A tryptophan, set on a helix between an asparagine and a nearby glutamate, was the most distinctive residue of this site on the target, a SprT-like domain-containing protein from Cryomorphaceae. Every structure and binding outcome described here was computed, and none was measured.

Target sequence: MATDEAILHFEKKLTPKVPKGTAGVIANWIVELNVIFVISKPRQTKLGDFRPGHNGKAPRISVNGDLHPYSFLITTIHEFAHLGCYLKHGREAAPHGKEWKGIYTNMLKLFVDQGVFPSDLTKSLQLHISRPKASSCSCPILSRALAEYDAEEGEFLGTLAPNDQFEFRGERYQYTLLRRTRVLCRRMADGKQYLISSRAKVNPLVTIS

Starting minibinder, 66 residues: MKSSSDEAKFVRFLIRIMFKQLLNAARNFDESDDDSVEKLLLLIQMFRRLLELARKMEEEEEEEEE

In silico complex, binder last:
């Protein structure tokens, strides 16, 4: 049946992108909820995107393909929570309001309770779920933990020196100085300053061949 | 008023989706395949959690109506 073939297709594509055993669940959600699901090229401004359907078009979810599997799954859940909220309320619900948060935290807890995340990330996720005003993108503890998994390839930023340049999440930065556990970095494109964990994995930029 | 009922609606959609997936996994179950066993156990546990969530949401709706 075409539905079973579509589920298998998505499960195969998702297997290297998500924690072990979770691809089949997500693949079934994609097909049964009639979602256009796209594994996207890396984007710097967002990890995932949800676009509601209109004029008979199916809803669309995209997730950056370069995310670590834990970050990919959490981002996917985040976008499916938008779908859940849209199916109930259309465009009238706040994007990250009470309704979204309820759906998101319940869906996230389903996976957390099955032990698909490592213990350090599980602790961060449980704290994130229990916070009354937490949003997925604004929880600093969860964001820091996920960023370290996403930057597992490359070198630790803390091993670089002042004035060294590096690439992080598709942007170029210059190392300014270490503050306790974070490095003050200047983004080369606009000169704005950012604090990035000294444990973040970055790609050093070398000026010689 | 209706927002808790609407959340329960989405959970019920997920229950129907996962029940269908569970039935298919049971039909294709191979006792000698460790992956088949792990998949089925995961689906059973997630399905149970969804049922518990739906039951709690129904209890909350009944309390509000009284």
């Amino acid at each position: 049946m075409a539905t079973d073939e579509a589920i298998l297709h998505f499960e195969k594509k998702l297997t290297p992108k998500v924690p072990k055993g979770t691809a089949g669940v997500i693949a079934n959600w994609i097909v049964e909820l009639n979602v256009i699901f796209v594994i996207s090229k890396p984007r710097q401004t967002k990890l995932g995107d949800f676009r509601p359907g209109h004029n008979g078009k199916a809803p669309r979810i995209s997730v950056n393909g370069d995310l670590h599997p834990y970050s990919f799954l959490i981002t996917t859940i985040h976008e499916f929570a938008h779908l859940g909220c849209y199916l109930k309320h259309g465009r009238e619900a706040a994007p990250h309001g009470k309704e979204w948060k309820g759906i998101y935290t319940n869906m996230l807890k389903l996976f957390v309770d099955q032990g698909v995340f490592p213990s350090d990330l599980t602790k961060s996720l449980q704290l994130h779920i229990s916070r009354p005003k937490a949003s997925s993108c604004s929880c600093p503890i969860l964001s820091r933990a996920l960023a370290e998994y996403d930057a597992e390839e490359g070198e630790f930023l803390g091993t670089l020196a002042p004035n060294d340049q590096f690439e992080f999440r598709g942007e170029r930065y210059q190392y300014t100085l270490l503050r306790r556990t974070r490095v003050l970095c200047r983004r080369m494109a606009d000169g704005k300053q950012y604090l990035i964990s000294s444990r973040a994995k970055v790609n050093p930029l070398v000026t010689i061949s | 008023m209706k927002s808790s009922s609407d959340e329960a609606k989405f959970v019920r959609f997920l229950i129907r989706i996962m029940f269908k997936q569970l039935l298919n996994a049971a039909r294709n179950f191979d006792e000698s395949d460790d992956d088949s066993v792990e998949k089925l156990l995961l689906l059973i546990q997630m399905f149970r959690r969804l049922l518990e969530l739906a039951r709690k949401m129904e209890e909350e709706e009944e309390e509000e109506e009284e």

The starting design served as the first baseline, the design on which a variant was built and against which it was judged. All replacements were in the binder.

Variant 1 combined F10L and M18H in helix 1 with E38D in helix 2, and was inferior by the score. Neither it nor the start could be placed reliably on the target, so no contacts explained the difference.

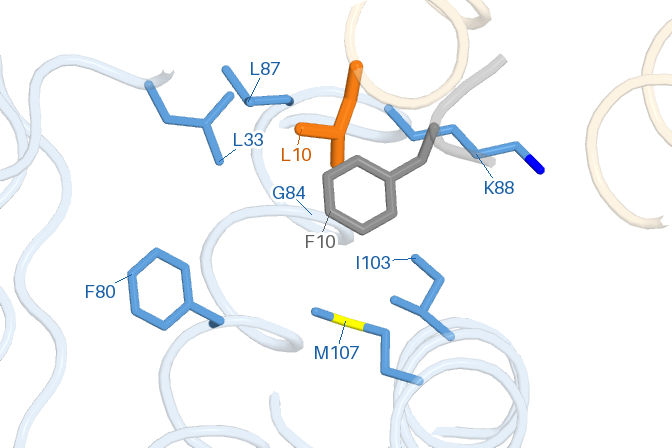
F10L is shown with target L33, L87, I103 and M107, with the old side chain in gray, the new one in orange and target residues in blue. Each close-up shows one of several predicted models, with close polar atoms joined by dashes; the text goes by what most predictions agree on, which may be fewer bonds.

Variant 2 paired E7R with F10L in helix 1 and was predicted to bind more weakly. Its placement was also uncertain. Both variants so far had given up F10, but neither isolated that change, and the start remained the baseline.

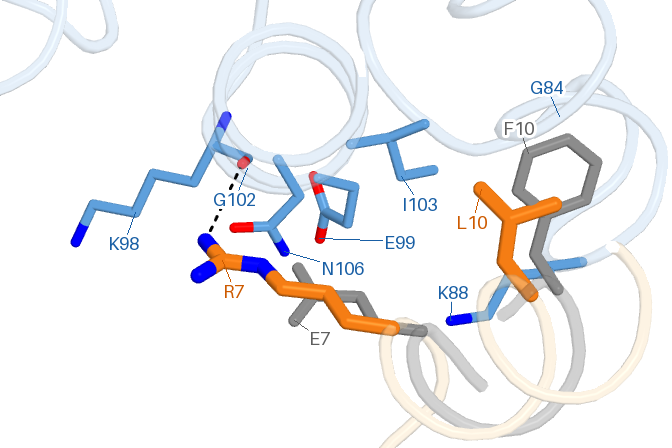
F10L and E7R are shown with target K88, E99, I103 and N106.

Variant 3 carried E7N in helix 1 and Q45G and L53I in helix 2, and predicted affinity increased greatly. A defined binding mode appeared. N7 lay against target K88 and hydrogen-bonded to it, the G45 backbone bonded to target Q114, and I53 rested on target N106 and L110. Removing a negative charge near target E99 might seem the explanation, but the three replacements came together and none could be credited alone. This became the baseline.

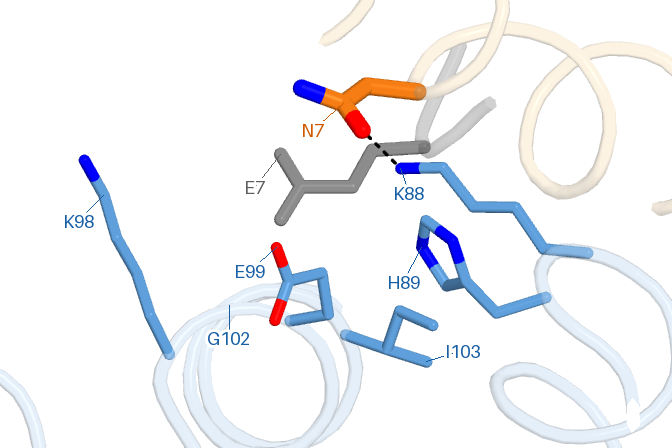
E7N is shown with target K88, E99, G102 and I103.

Variant 4, with N7Q in helix 1 and K39E and M46I in helix 2, was predicted to bind more weakly. Q7 left target K88 for G102. E39 turned a salt bridge with target E11 into a close pair of negative charges, and the shorter, branched I46 no longer reached target V25. Repulsion and poorer hydrophobic filling may have outweighed new contacts with target H89 and V25 elsewhere. The baseline stood.

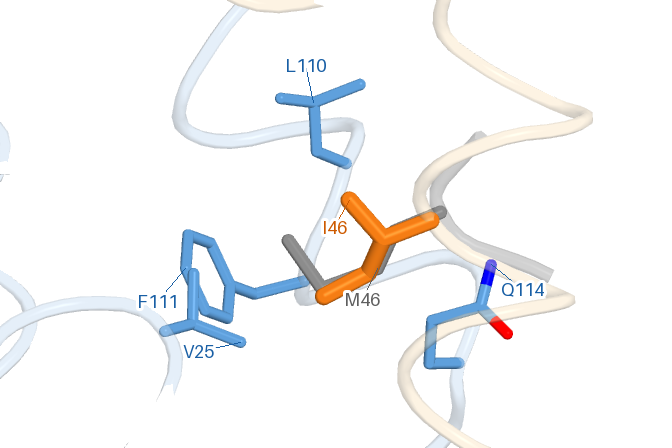
M46I is shown with target V25, L110, F111 and Q114.

Variant 5 introduced N7E, E38D and R49L, leaving predicted affinity about the same. E7 touched target I103 but sat near the like-charged E99. In helix 2, the shorter D38 lost the salt bridge to target K20, while L49 gave up the one to target D113 but still lay along that helix. Neither bridge appeared essential, and the tolerated return of glutamate argued against crediting variant 3 to E7N alone. Nothing was carried forward.

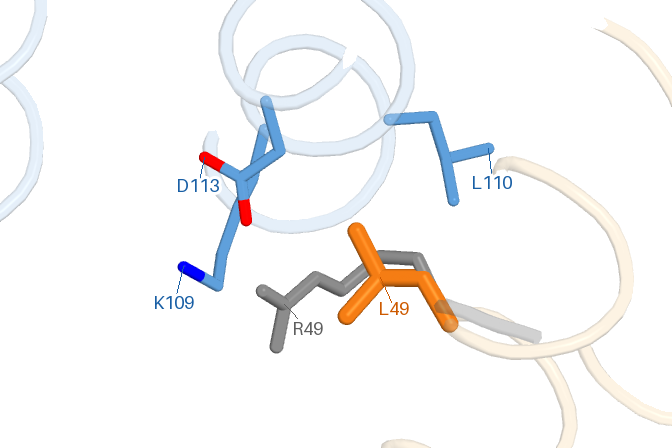
R49L is shown with target K109, L110 and D113.

In variant 6, L14Q, K39R and R49K were predicted to weaken binding sharply, and the binder lost its defined placement. In the baseline, L14 of helix 1 had rested on the target tryptophan, W29, while K39 and R49 had paired with target E11 and D113. Since both helix 2 replacements kept their charge, the polar glutamine facing tryptophan was the likeliest cause, though unproven. All three were dropped.

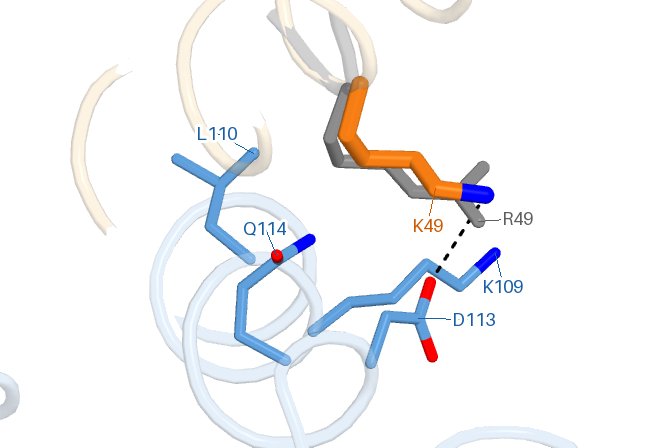
R49K is shown with target L110, D113 and Q114.

Variant 7 placed E38Q and I53T in helix 2 and was level with the baseline by the score. Neutral Q38 lost the bridge to target K20, and the smaller T53 kept target N106 but not L110. Binder N7 also left target K88. New hydrogen bonds from binder I17 and Q21 to target N28 may have compensated. The baseline was retained.

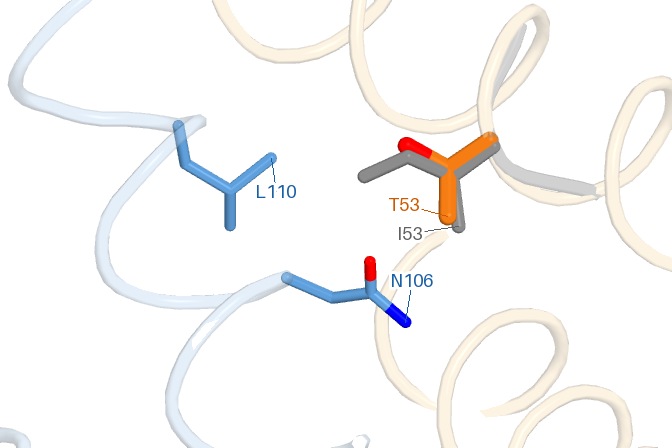
I53T is shown with target N106 and L110.

Variant 8 changed helix 2 through R49G, L50M and I53L, with little effect on predicted binding. Glycine removed the bridge to target D113 and only grazed L110. M50 kept its contact with target L110, whereas L53 and M46 lost theirs. The contacts did not explain why these losses cost so little, and the variant was not adopted.

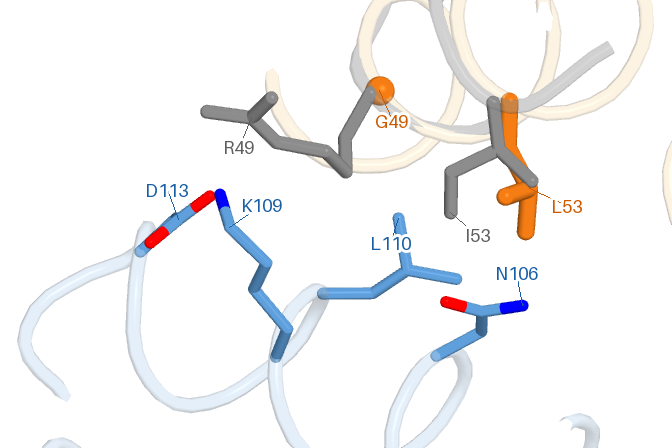
R49G and I53L are shown with target N106, L110 and D113.

Variant 9 brought D6A and K9A into helix 1 and was predicted to bind much more tightly. D6 had only brushed target K88, but A6 settled against K88 and E99, bonding to the latter through its backbone. Binder N7 shifted from target K88 to G102, I103 and N106. Position 9 made no lasting contact before or after. Removing an acid near target E99 plausibly let the helix seat better, and alanine may also have stabilized it. Both replacements entered the baseline.

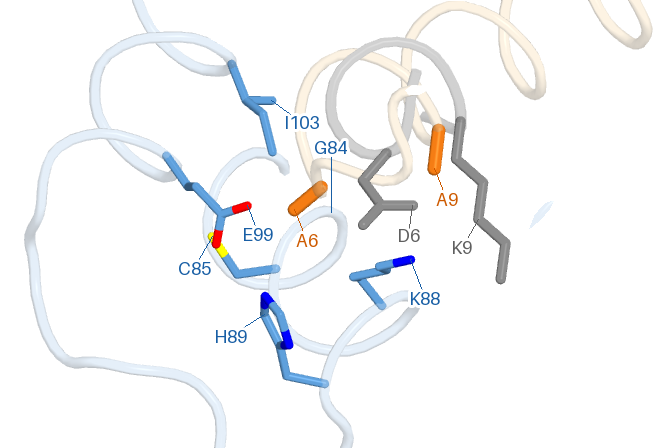
D6A and K9A are shown with target K88, H89 and E99, with the old binder laid onto the new pose.

With A6D, L14K and L42F in variant 10, predicted affinity decreased steeply, and no reliable placement remained. Previously, A6 had touched target K88 and E99, L14 had covered target W29, and L42 in helix 2 had met target T22 and Q114. This was the second collapse involving a polar residue at position 14, although the restored aspartate could also have contributed. The baseline did not change.

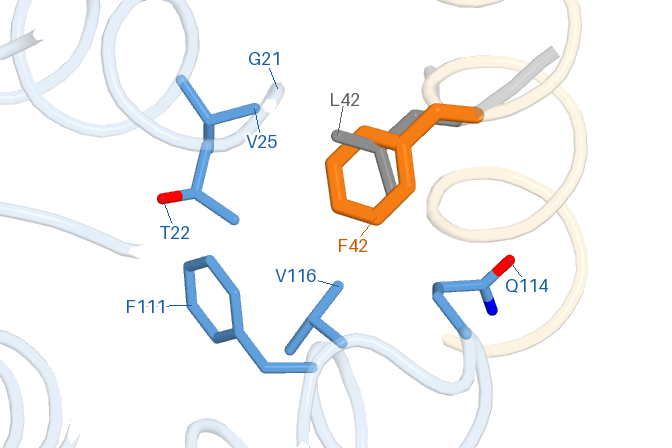
L42F is shown with target G21, T22, Q114 and V116, with the variant laid onto the earlier design's pose.

Variant 11 joined N24R in helix 1 to L42F and M57L in helix 2, a combination predicted to strengthen binding. Where N24 had scarcely reached target D4, the longer, positive R24 formed a salt bridge. F42 exchanged target T22 for G21 and V116, and added a backbone hydrogen bond to Q114. L57, like M57, only skimmed target N106. The bridge and the broader ring were both plausible contributors, and F42 now looked an unlikely sole cause of the collapse in variant 10. This became the baseline.

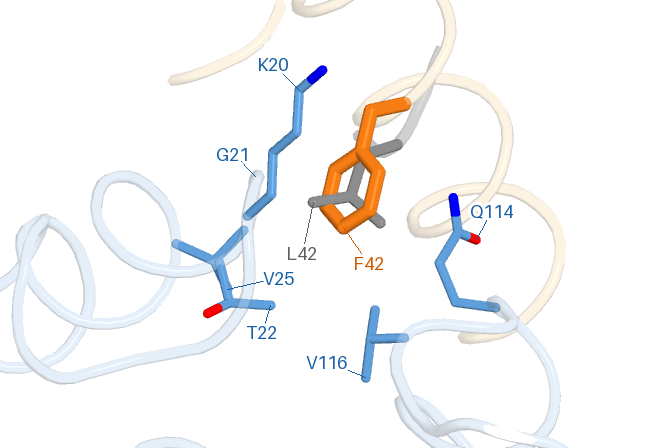
L42F is shown with target G21, V25, Q114 and V116.

Variant 12 altered helix 1 with A6R, I17V and R24M, and was far inferior by the score. The bulky R6 left target E99 and lay against K88 and H89, while binder S4 and N7 lost hydrogen bonds, suggesting that this end had been unseated. The smaller V17 lost target L33, and M24 touched target D4 without a charge to pair with it. None was kept.

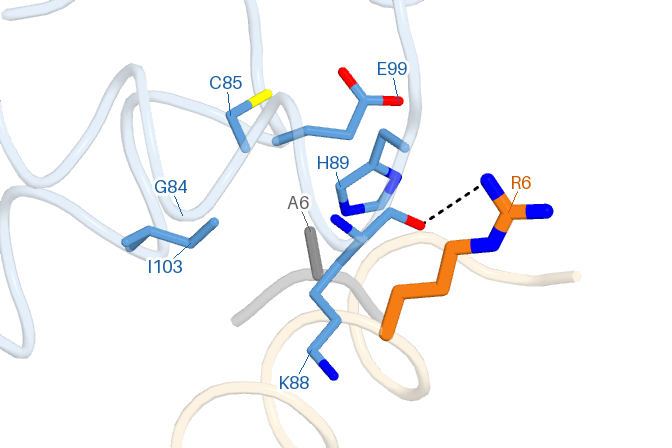
A6R is shown with target K88, H89 and E99.

Variant 13 had K2S in the N-terminal loop and K20R in helix 1, and predicted affinity was essentially unchanged. Position 2 went from no stable contact to a glancing one with target E99. R20 preserved the salt bridge to target E32, so either positive residue seemed to serve. The baseline stayed.

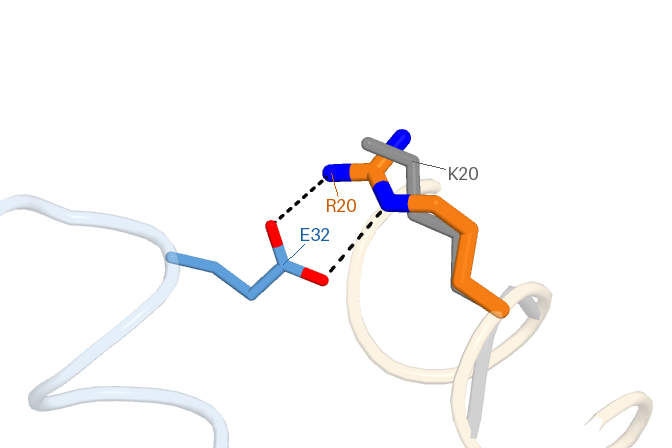
Binder K20R is shown with target E32.

Variant 14, carrying N7S, K20Y and F42L, was predicted to bind more weakly. The shorter S7 kept the bond to target N106 but lost G102 and I103. Y20 forfeited the bridge to target E32, and L42 lost target V116 and the backbone bond to Q114. Any of these losses could have mattered, and the variant was set aside.

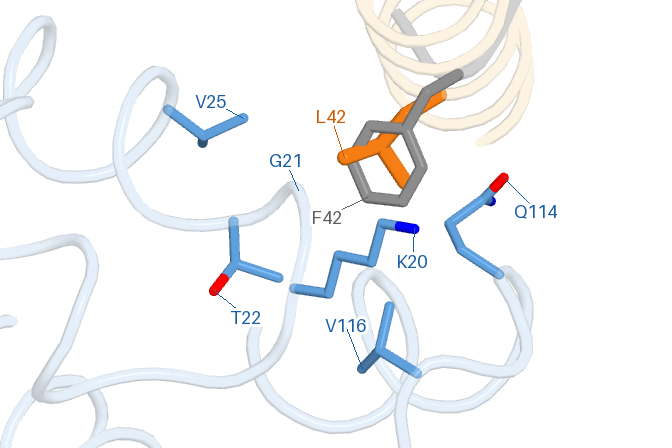
F42L is shown with target G21, Q114 and V116.

Variant 15 put F42W and R49N into helix 2 and was comparable to the baseline by the score. W42 kept target G21 and Q114 while trading V116 for V25, suggesting room for either aromatic ring. N49 retained only a hydrogen bond to target Q114, giving up D113. Neither replacement was adopted.

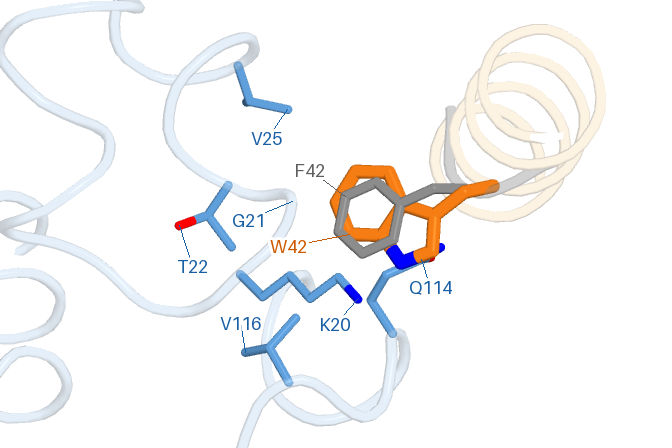
F42W is shown with target G21, V25, Q114 and V116.

The best design overall was variant 11, which carried D6A, E7N, K9A, N24R, L42F, Q45G, L53I and M57L. It had a confidently modelled interface and was predicted to bind far more tightly than the start.

Final sequence: MKSSSANAAFVRFLIRIMFKQLLRAARNFDESDDDSVEKLLFLIGMFRRLLEIARKLEEEEEEEEE

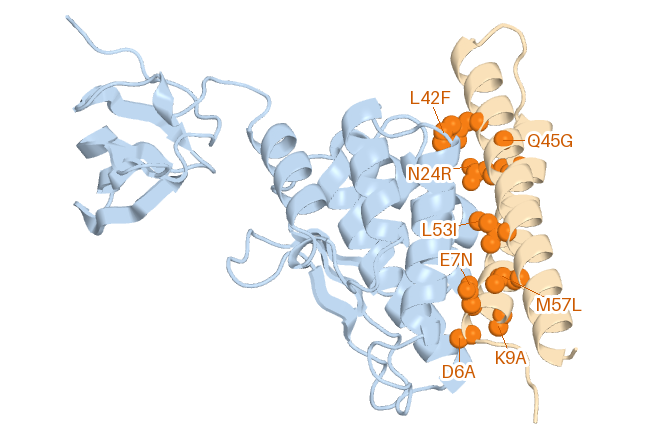
The whole final complex is shown with the target in pale blue, the binder in pale orange and the side chains that differ from the start as orange spheres.

The predictions favored two binder helices presenting a shared hydrophobic face. On helix 1, F10, F13, L14 and I17 covered a target surface including W29, L33 and L87. On helix 2, an aromatic residue at 42 and methionine at 46 gathered around target Q114. At the edges, the preference was for alanine at 6 beside target E99, asparagine at 7 bonding to target G102 and N106, and positive residues at 20 and 24 facing target E32 and D4. Binder positions 38, 49 and 53 tolerated varied side chains.

Because replacements always came in groups, these preferences remained inferences. The predictions weighed most heavily against a polar or charged residue at 14, opposite the tryptophan, and against bulk or charge at 6. They also disfavored combinations that shortened the hydrophobic reach of 17 or 46, removed the positive charge at 20 or 24, or placed an acid at 39 beside target E11.